# Shaping a nanobody against a bacterial GntR-type protein

A methionine sits on a helix near the start of the target chain, its long, flexible side chain accompanied by isoleucine, valine and alanine. The target is a bacterial HTH gntR-type domain-containing protein, and the sequence used here may represent a single domain of it.

Target sequence: MYAQIMEQVIAKVMAGTWKAGAPLPSIRELAAGSRVSVITVKRAYLELERAGVIVTRQGKGSFVAETLDATQTLAAQEFQSQLAGLLEAARKLGLDGRQIIERVEQALSSDPGMSKPMNPDRRKPE

The binder is a nanobody, with three variable loops (CDR1, CDR2 and CDR3) on a supporting framework.

Starting nanobody: DVQLVESGGGLVQPGGSLRLSCAASGFYLNILLMGWFRQAPGKEREFIGAILVTLGKTYYEVSEKGRFTISRDNSKNTLYLQMNSLRPEDTAVYYCAALAPYKKDANYPYWGQGTLVTVSS

The two are predicted to dock like this:
Amino acid sequence: MYAQIMEQVIAKVMAGTWKAGAPLPSIRELAAGSRVSVITVKRAYLELERAGVIVTRQGKGSFVAETLDATQTLAAQEFQSQLAGLLEAARKLGLDGRQIIERVEQALSSDPGMSKPMNPDRRKPE
Amino acid sequence: DVQLVESGGGLVQPGGSLRLSCAASGFYLNILLMGWFRQAPGKEREFIGAILVTLGKTYYEVSEKGRFTISRDNSKNTLYLQMNSLRPEDTAVYYCAALAPYKKDANYPYWGQGTLVTVSS
Repeated sequence: MYAQIMEQVIAKVMAGTWKAGAPLPSIRELAAGSRVSVITVKRAYLELERAGVIVTRQGKGSFVAETLDATQTLAAQEFQSQLAGLLEAARKLGLDGRQIIERVEQALSSDPGMSKPMNPDRRKPE
Repeated sequence: DVQLVESGGGLVQPGGSLRLSCAASGFYLNILLMGWFRQAPGKEREFIGAILVTLGKTYYEVSEKGRFTISRDNSKNTLYLQMNSLRPEDTAVYYCAALAPYKKDANYPYWGQGTLVTVSS
């Protein structure tokens, strides 16, 4: 039952019918219009919010999400900028692609924080 | 920006199966939703279904038969649409779509160019 509500919301968002920042119907309005319980609509809205599709603004209702995690987006942009800078510096040194990869691998091996994903088993010595 | 490239369309006989692929690329870390739409000639674009990338949960338009399945390969950043028991009515251009990280004036959602599926004898 709540899955059908989620499907309808996702379809409208995916199609662009509901744009970023657009208000969703209130839980009560949607429950009445869809002939489902308020609890069912509330569950659907909670799942959509957990997934990042909508956000709830206290006292103002629910809205199509305008942003994903802005910190992650900014970090990704900074990472790409640093990659571009790396390639530019490598060009100035005359490095080819294999030499660049080798130097990155060496740097990763020297940085315990940047070697393979953080080791969840702390019993293994390095 | 996210870029989407569909593949796998073609001619298939009624009752046959076809698997469409959508490769996603770009420098954003998170795609929130990926999904499939189709548009038959002279008809409006129709939602087929979507996957919530973070949870892996799938949502479908009210499809009475359950003939279509959406899945995703996280390691390849590729969305799939498995279509079974195909009918001539399934003939359409199939589009991949993605909901991606915020941009102030970004197109929302992002769309692929589409891949044609023809179901005919």

Every structure and every effect on binding described here is computed, not measured. Residues are numbered sequentially along each chain, without an antibody numbering scheme, which makes the target's methionine Met14. Each variant is built on the best design so far, called the parent sequence, and compared with it. The starting nanobody has no reliably predicted position on the target.

## The binder's loops

The first variant changes Phe27 to Val and Leu32 to Tyr in CDR1, and Lys57 to Trp in CDR2. It ranks lower than the parent sequence. The mutations redistribute aromatic bulk, but neither design docks convincingly, so contacts cannot explain the result.

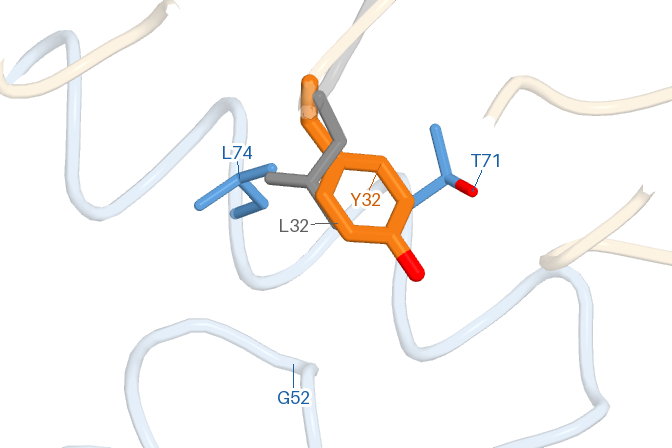
Leu32 to Tyr near target Gly52, Thr71 and Leu74, with the old side chain in gray, the new one in orange and target residues in blue. Here and below, any dashes link polar atoms that lie close in one sampled model; the description keeps to bonds found in a majority of the models.

With Phe27 to Asp, Leu29 to His and Gly35 to Asp, all in CDR1, the modelled interface deteriorates. Charged groups are costly to bury and might disturb the loop, though the placement is too uncertain to tell.

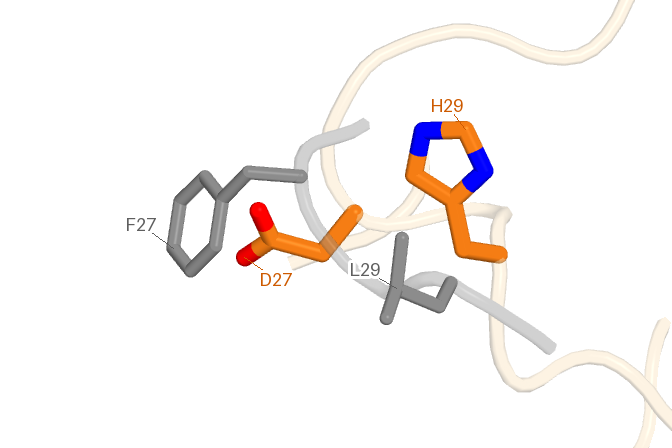
Leu29 to His and Phe27 to Asp, with no target residue close enough to draw.

Next come Ala50 to Glu and Thr54 to Asn in CDR2, with Tyr108 to Trp in CDR3. This variant also ranks lower. An added acid and a larger ring leave the docking unresolved.

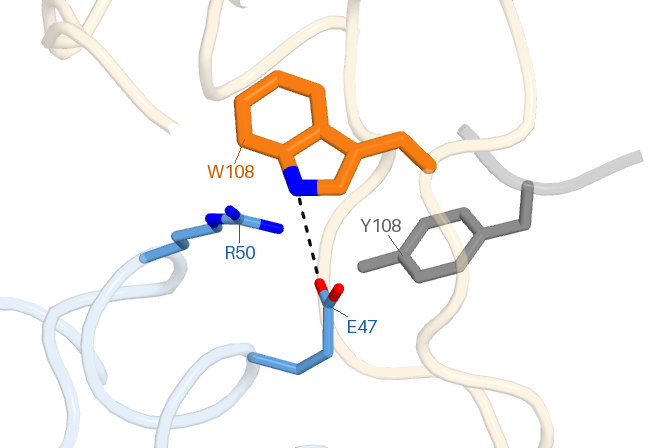
Tyr108 to Trp with target Glu47 and Arg50.

Combining Asn30 to Tyr and Leu33 to Lys in CDR1 with Pro101 to Val in CDR3 lowers predicted affinity. A charge replaces a hydrophobic group and CDR3 loses a rigid proline, again without a dependable model of the complex.

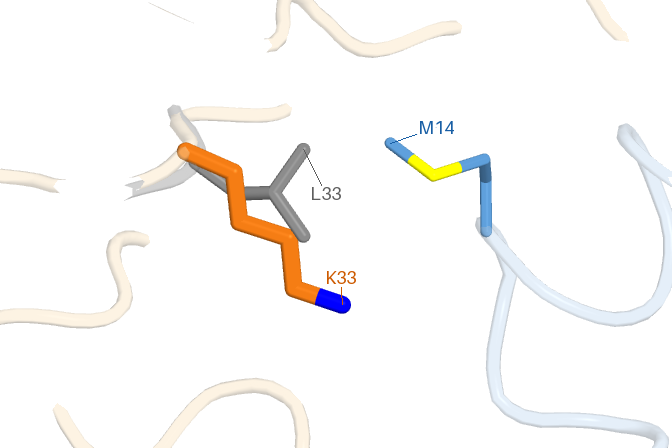
Leu33 to Lys beside target Met14.

Tyr59 to Met in CDR2 and Tyr102 to Phe in CDR3 leave the ranking about the same. Both remove a hydroxyl while keeping hydrophobic bulk. The binder's position stays uncertain, and neither mutation is kept.

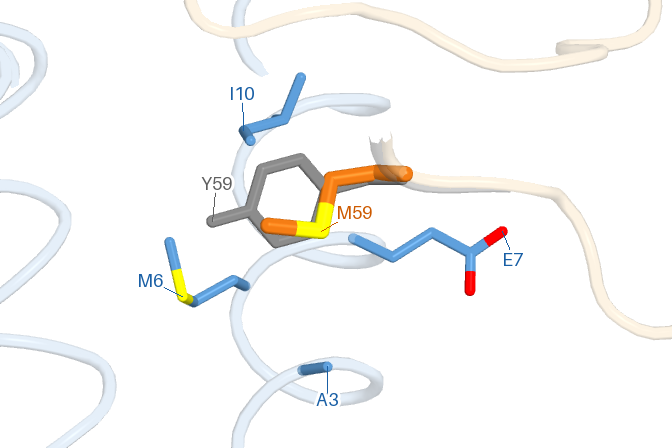
Tyr59 to Met with target Ala3, Met6, Glu7 and Ile10.

Leu33 to Asp in CDR1, together with Ala98 to Gly and Leu99 to Val in CDR3, ranks lower. All three reduce nonpolar surface, which may matter, but there are no trustworthy contacts to test that idea against.

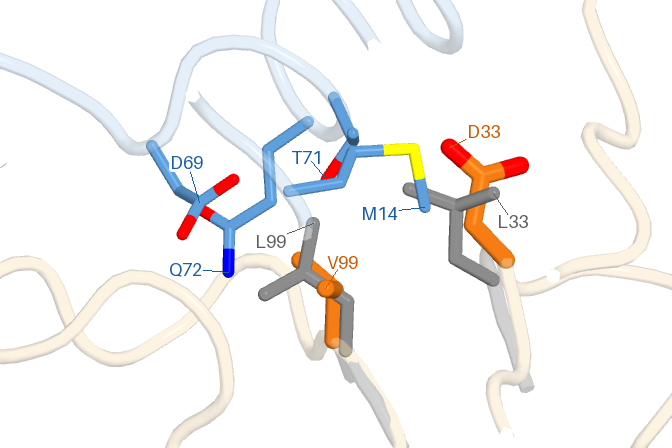
Leu33 to Asp and Leu99 to Val with target Met14, Asp69, Thr71 and Gln72.

When Leu33 to Phe is paired with Pro109 to Glu in CDR3, predicted affinity is lower. Position 33 stays hydrophobic this time, but the docking remains unsettled and either mutation could be responsible.

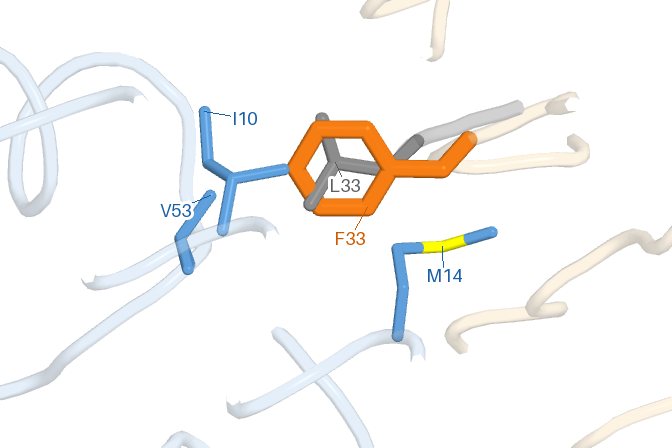
Leu33 to Phe with target Ile10, Met14 and Val53.

Changing Gly35 to Val in CDR1, plus Pro101 to Met and Tyr102 to Gln in CDR3, makes the modelled interface deteriorate. No reliable geometry shows why, and the starting nanobody remains the parent sequence.

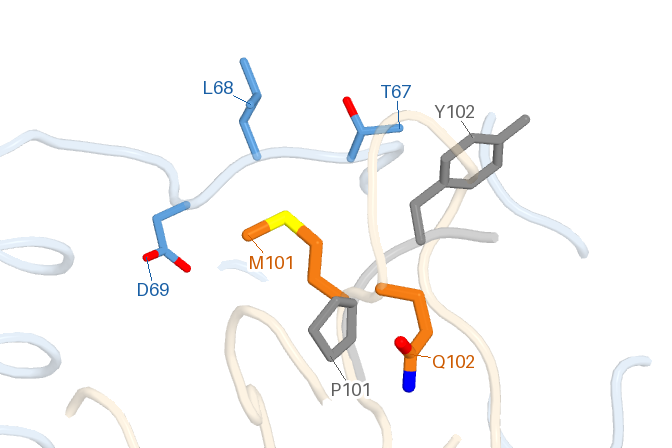
Pro101 to Met and Tyr102 to Gln with target Thr67, Leu68 and Asp69.

## CDR3 and the target's Ala65 to Leu68 loop

The next variant carries Thr54 to Lys in CDR2, with Ala106 to Arg and Asn107 to Leu in CDR3. It ranks far higher, and the nanobody now has a defined place on the target.

Binder Leu107 lies along the target loop of Ala65, Glu66, Thr67 and Leu68, and its backbone hydrogen bonds to that of Glu66. Beside it, Arg106 forms a salt bridge with target Glu66, rests against Ala20 and hydrogen bonds to the Ala20 backbone. In CDR2, Lys54 touches target Ala51 and hydrogen bonds to the backbone of Arg50.

Long basic side chains can offer both a nonpolar stem and a hydrogen-bonding tip, while leucine is easier to bury than asparagine. These features plausibly work together, though their separate shares are unknown. All three mutations enter the parent sequence.

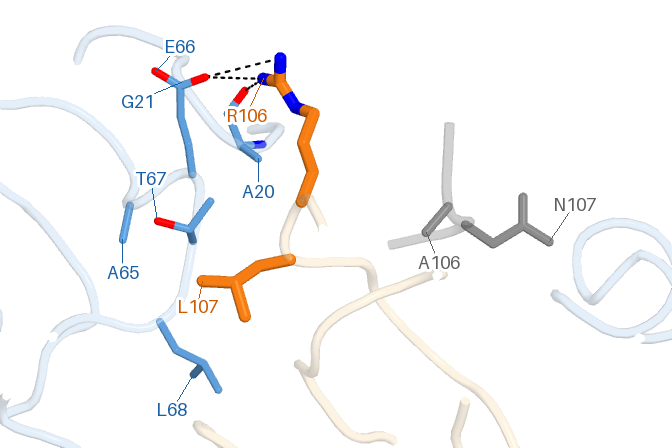
Asn107 to Leu and Ala106 to Arg with target Ala20, Gly21 and Ala65 through Leu68.

Phe27 to His in CDR1 and Pro101 to Trp in CDR3 leave predicted affinity essentially unchanged. Position 27 has no lasting contact with the target in either form. Where Pro101 touches only target Leu68, tryptophan also reaches Thr67 and hydrogen bonds to the Glu66 backbone. The binder shifts, however, and although its Leu99 meets target Val13, its Leu107 leaves Thr67 and Leu68. Gains and losses may cancel, and the parent sequence stands.

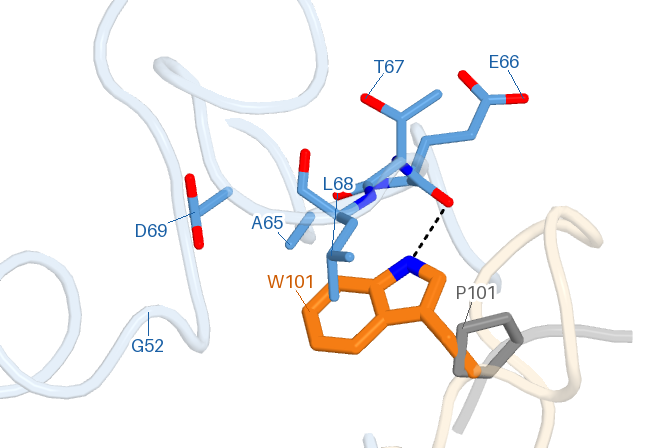
Pro101 to Trp with target Gly52 and Ala65 through Asp69.

Tyr28 to Thr and Leu32 to Lys in CDR1, along with the reversal of Leu107 to Asn, give a lower ranking. Asn107 keeps none of leucine's steady contacts with the target loop, including the backbone hydrogen bond. Binder Lys32 still touches target Gly52 but loses Val53 and Leu68, while Thr28 only grazes Gln80 in the shifted complex. Lost hydrophobic contact is a likely cause, although it cannot be pinned on position 107 alone. The variant is dropped.

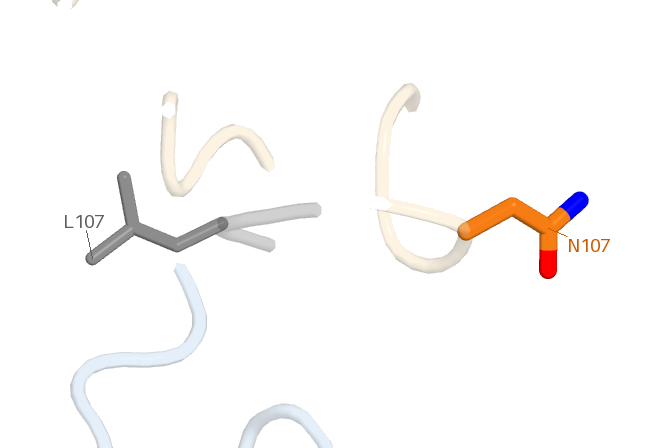
Leu107 to Asn, with no target residue near enough to be shown.

With Pro101 to Tyr and Pro109 to Thr, both in CDR3, the modelled interface improves. Tyr101 covers target Thr67 as well as Leu68. Pro109 merely brushes target Met14 and Gly16, whereas Thr109 sits against Met14 and hydrogen bonds to its backbone. Threonine can donate a hydrogen bond, which proline cannot, and removing the prolines may also let the loop settle differently.

As the binder moves, its Leu99 reaches target Val13 and its Asp105 gains a backbone hydrogen bond with Leu68, while CDR1 gives up some contact. Both mutations are carried forward.

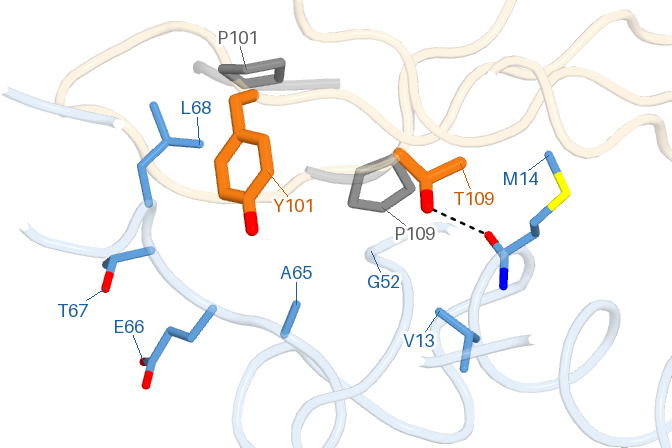
Pro101 to Tyr and Pro109 to Thr with target Val13, Met14, Gly52 and Ala65 through Leu68.

## CDR1 and the surfaces around target Leu68 and Met14

A variant with Leu29 to Tyr in CDR1, Gly56 to Asp in CDR2 and Tyr102 to Ser in CDR3 has higher predicted affinity. Leu29 contacts target Phe79, while Tyr29 lies against Leu68 and Ala76, nonpolar partners that suit a broad ring. Positions 56 and 102 have no persistent target contact before or after. That makes Tyr29 the most direct explanation, though the others could act through loop shape.

Binder Tyr101 also gains contact with target Glu66. The Arg106 salt bridge and the backbone hydrogen bonds of binder Asp105 and Leu107 disappear, which suggests they are dispensable here. This variant becomes the parent sequence.

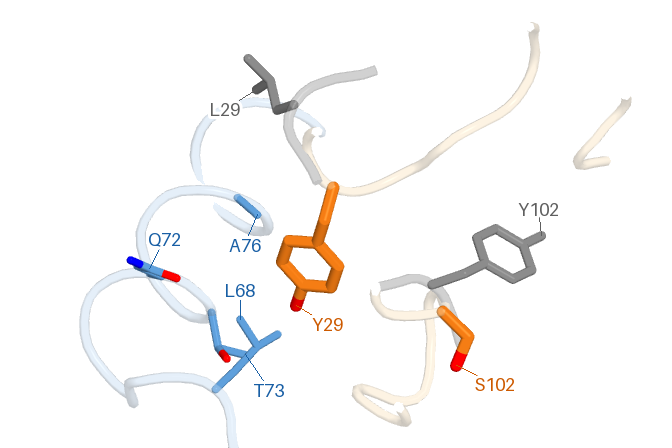
Leu29 to Tyr and Tyr102 to Ser with target Leu68, Gln72, Thr73 and Ala76.

After Leu33 to Ala in CDR1 and Lys104 to Gly in CDR3, the ranking hardly moves. Leu33 touches target Ile10, Met14 and Val53, but alanine reaches only Met14. Position 104 makes no regular contact either way. The salt bridge between binder Lys57 and target Glu47 also goes, as does the Lys54 hydrogen bond. The contacts do not explain why these losses cost so little, and the parent sequence is retained.

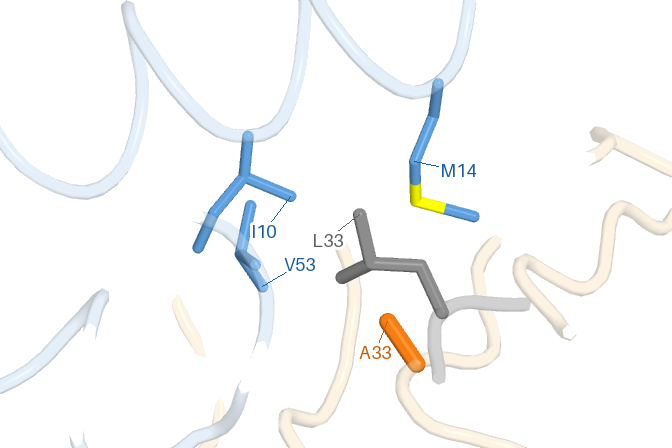
Leu33 to Ala with target Ile10, Met14 and Val53.

Returning Tyr29 to Leu, alongside Ala97 to Phe and Asp105 to Arg in CDR3, makes the modelled interface deteriorate sharply. Leu29 keeps target Leu68 but loses Ala76. Phe97 presses against target Met14, which alanine only skims, and Arg105 adds contact with Thr73 and a backbone hydrogen bond to Leu68.

Elsewhere, binder Tyr28 loses target Gln80, Leu33 loses Val53, and Lys54 loses its bond to the Arg50 backbone. A bulky ring at the base of CDR3 might strain the fit, but the charge reversal or the missing tyrosine could matter as much. None of these mutations is kept.

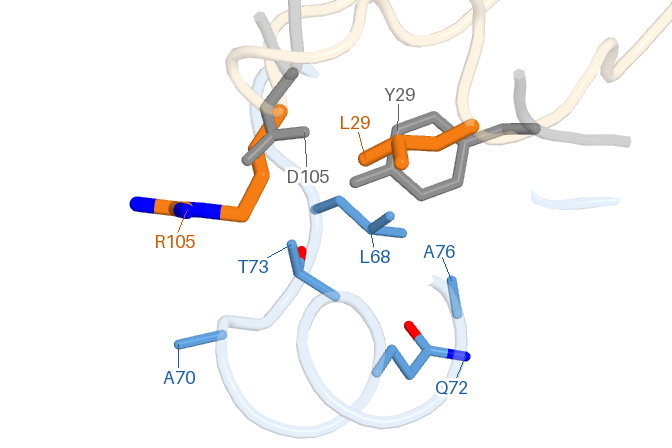
Asp105 to Arg and Tyr29 to Leu with target Leu68, Ala70, Gln72, Thr73 and Ala76.

Leu33 to Val in CDR1, with Tyr101 to Ser and Asp105 to Ala in CDR3, ranks about level with the parent sequence. Val33 retains only target Met14, and Ser101 only Leu68. Ala105 stays against Leu68 and adds a backbone hydrogen bond to it. The binder repositions, bringing its Tyr29 to target Gln80 and its Leu32 to Gly52 and Leu68, which may compensate for the smaller side chains. The parent sequence is unchanged.

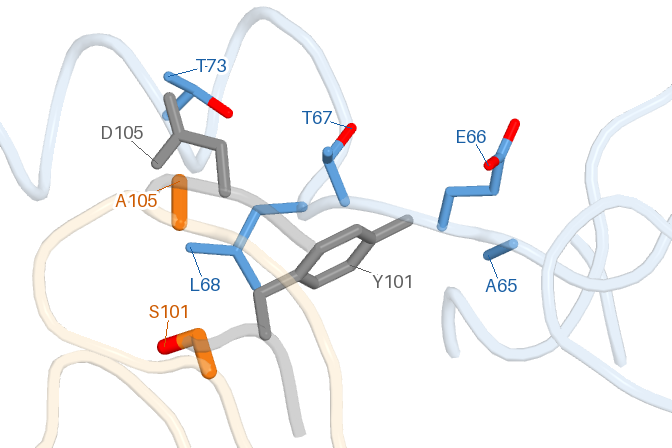
Asp105 to Ala and Tyr101 to Ser with target Ala65 through Leu68 and Thr73.

## CDR2 and the target's first helix

With Gly35 to Pro in CDR1, and Asp56 to Leu and Tyr59 to Arg in CDR2, predicted affinity is far lower. Binder Tyr59 nestles among target Tyr2, Ala3, Met6 and Ile10 while hydrogen bonding to Glu47, a setting well suited to a ring with a polar tip. Arg59 maintains none of these contacts. Position 56 remains disengaged, and Pro35 makes fuller contact with target Met14 than glycine does.

The complex shifts, separating binder Phe37 from target Ala15 and binder Leu52 from Ile10. Losing the tyrosine is the most apparent cause, although proline could also distort the backbone. The variant is discarded.

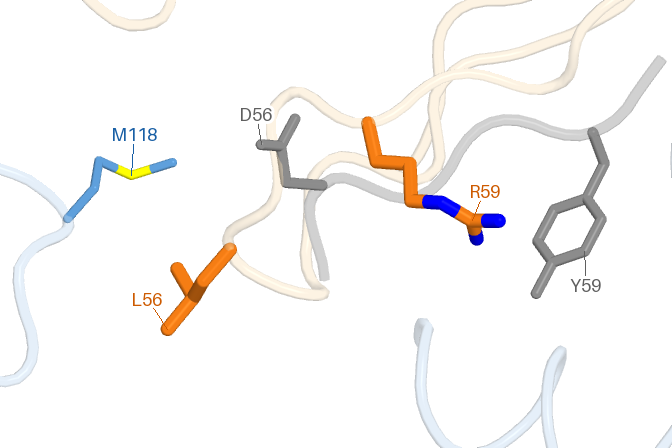
Tyr59 to Arg and Asp56 to Leu with target Met118.

## The whole interface

The best design overall ranks far higher than the start and has a confidently predicted interface. It carries Leu29 to Tyr, Thr54 to Lys, Gly56 to Asp, Pro101 to Tyr, Tyr102 to Ser, Ala106 to Arg, Asn107 to Leu and Pro109 to Thr.

Final nanobody: DVQLVESGGGLVQPGGSLRLSCAASGFYYNILLMGWFRQAPGKEREFIGAILVKLDKTYYEVSEKGRFTISRDNSKNTLYLQMNSLRPEDTAVYYCAALAYSKKDRLYTYWGQGTLVTVSS

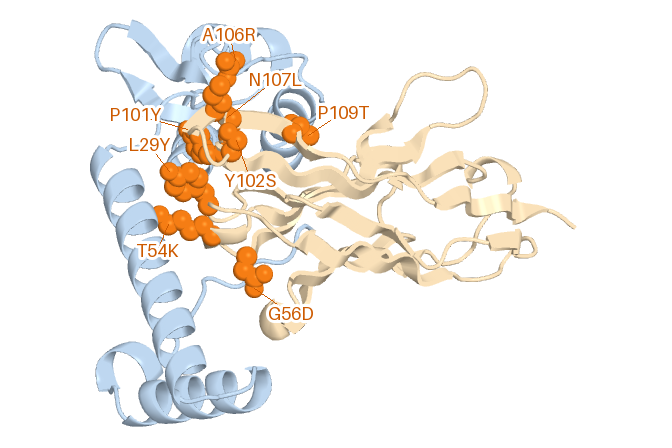
The final complex, with the target in pale blue, the binder in pale orange and side chains that differ from the start as orange spheres.

The predictions favor hydrophobic cover for the target's first helix. Binder Leu33, Leu52 and Leu99, with framework Phe37 and Phe47, together cover target Ile10, Ala11, Val13, Met14 and Ala15. Binder Tyr59 and Thr109 combine packing with hydrogen bonds, to target Glu47 and the Met14 backbone respectively. Around target Glu47, Arg50 and Ala51, the favored design uses nonpolar Leu55 and the long basic side chains of Lys54 and Lys57.

Along the target's Ala65 to Leu68 loop, the predictions favor leucine at binder position 107 and tyrosines at 29 and 101, though each arrives with other mutations. Positions 33 and 101 appear tolerant, since smaller residues there rank about the same in the combinations tried.

The changes to avoid, all judged in combination, are arginine at 59, polar replacements for Leu32 and Leu107, and larger residues at 35 or 97 beside target Met14. A new local contact does not guarantee higher predicted affinity, so each mutation is best weighed against what the rest of the interface loses.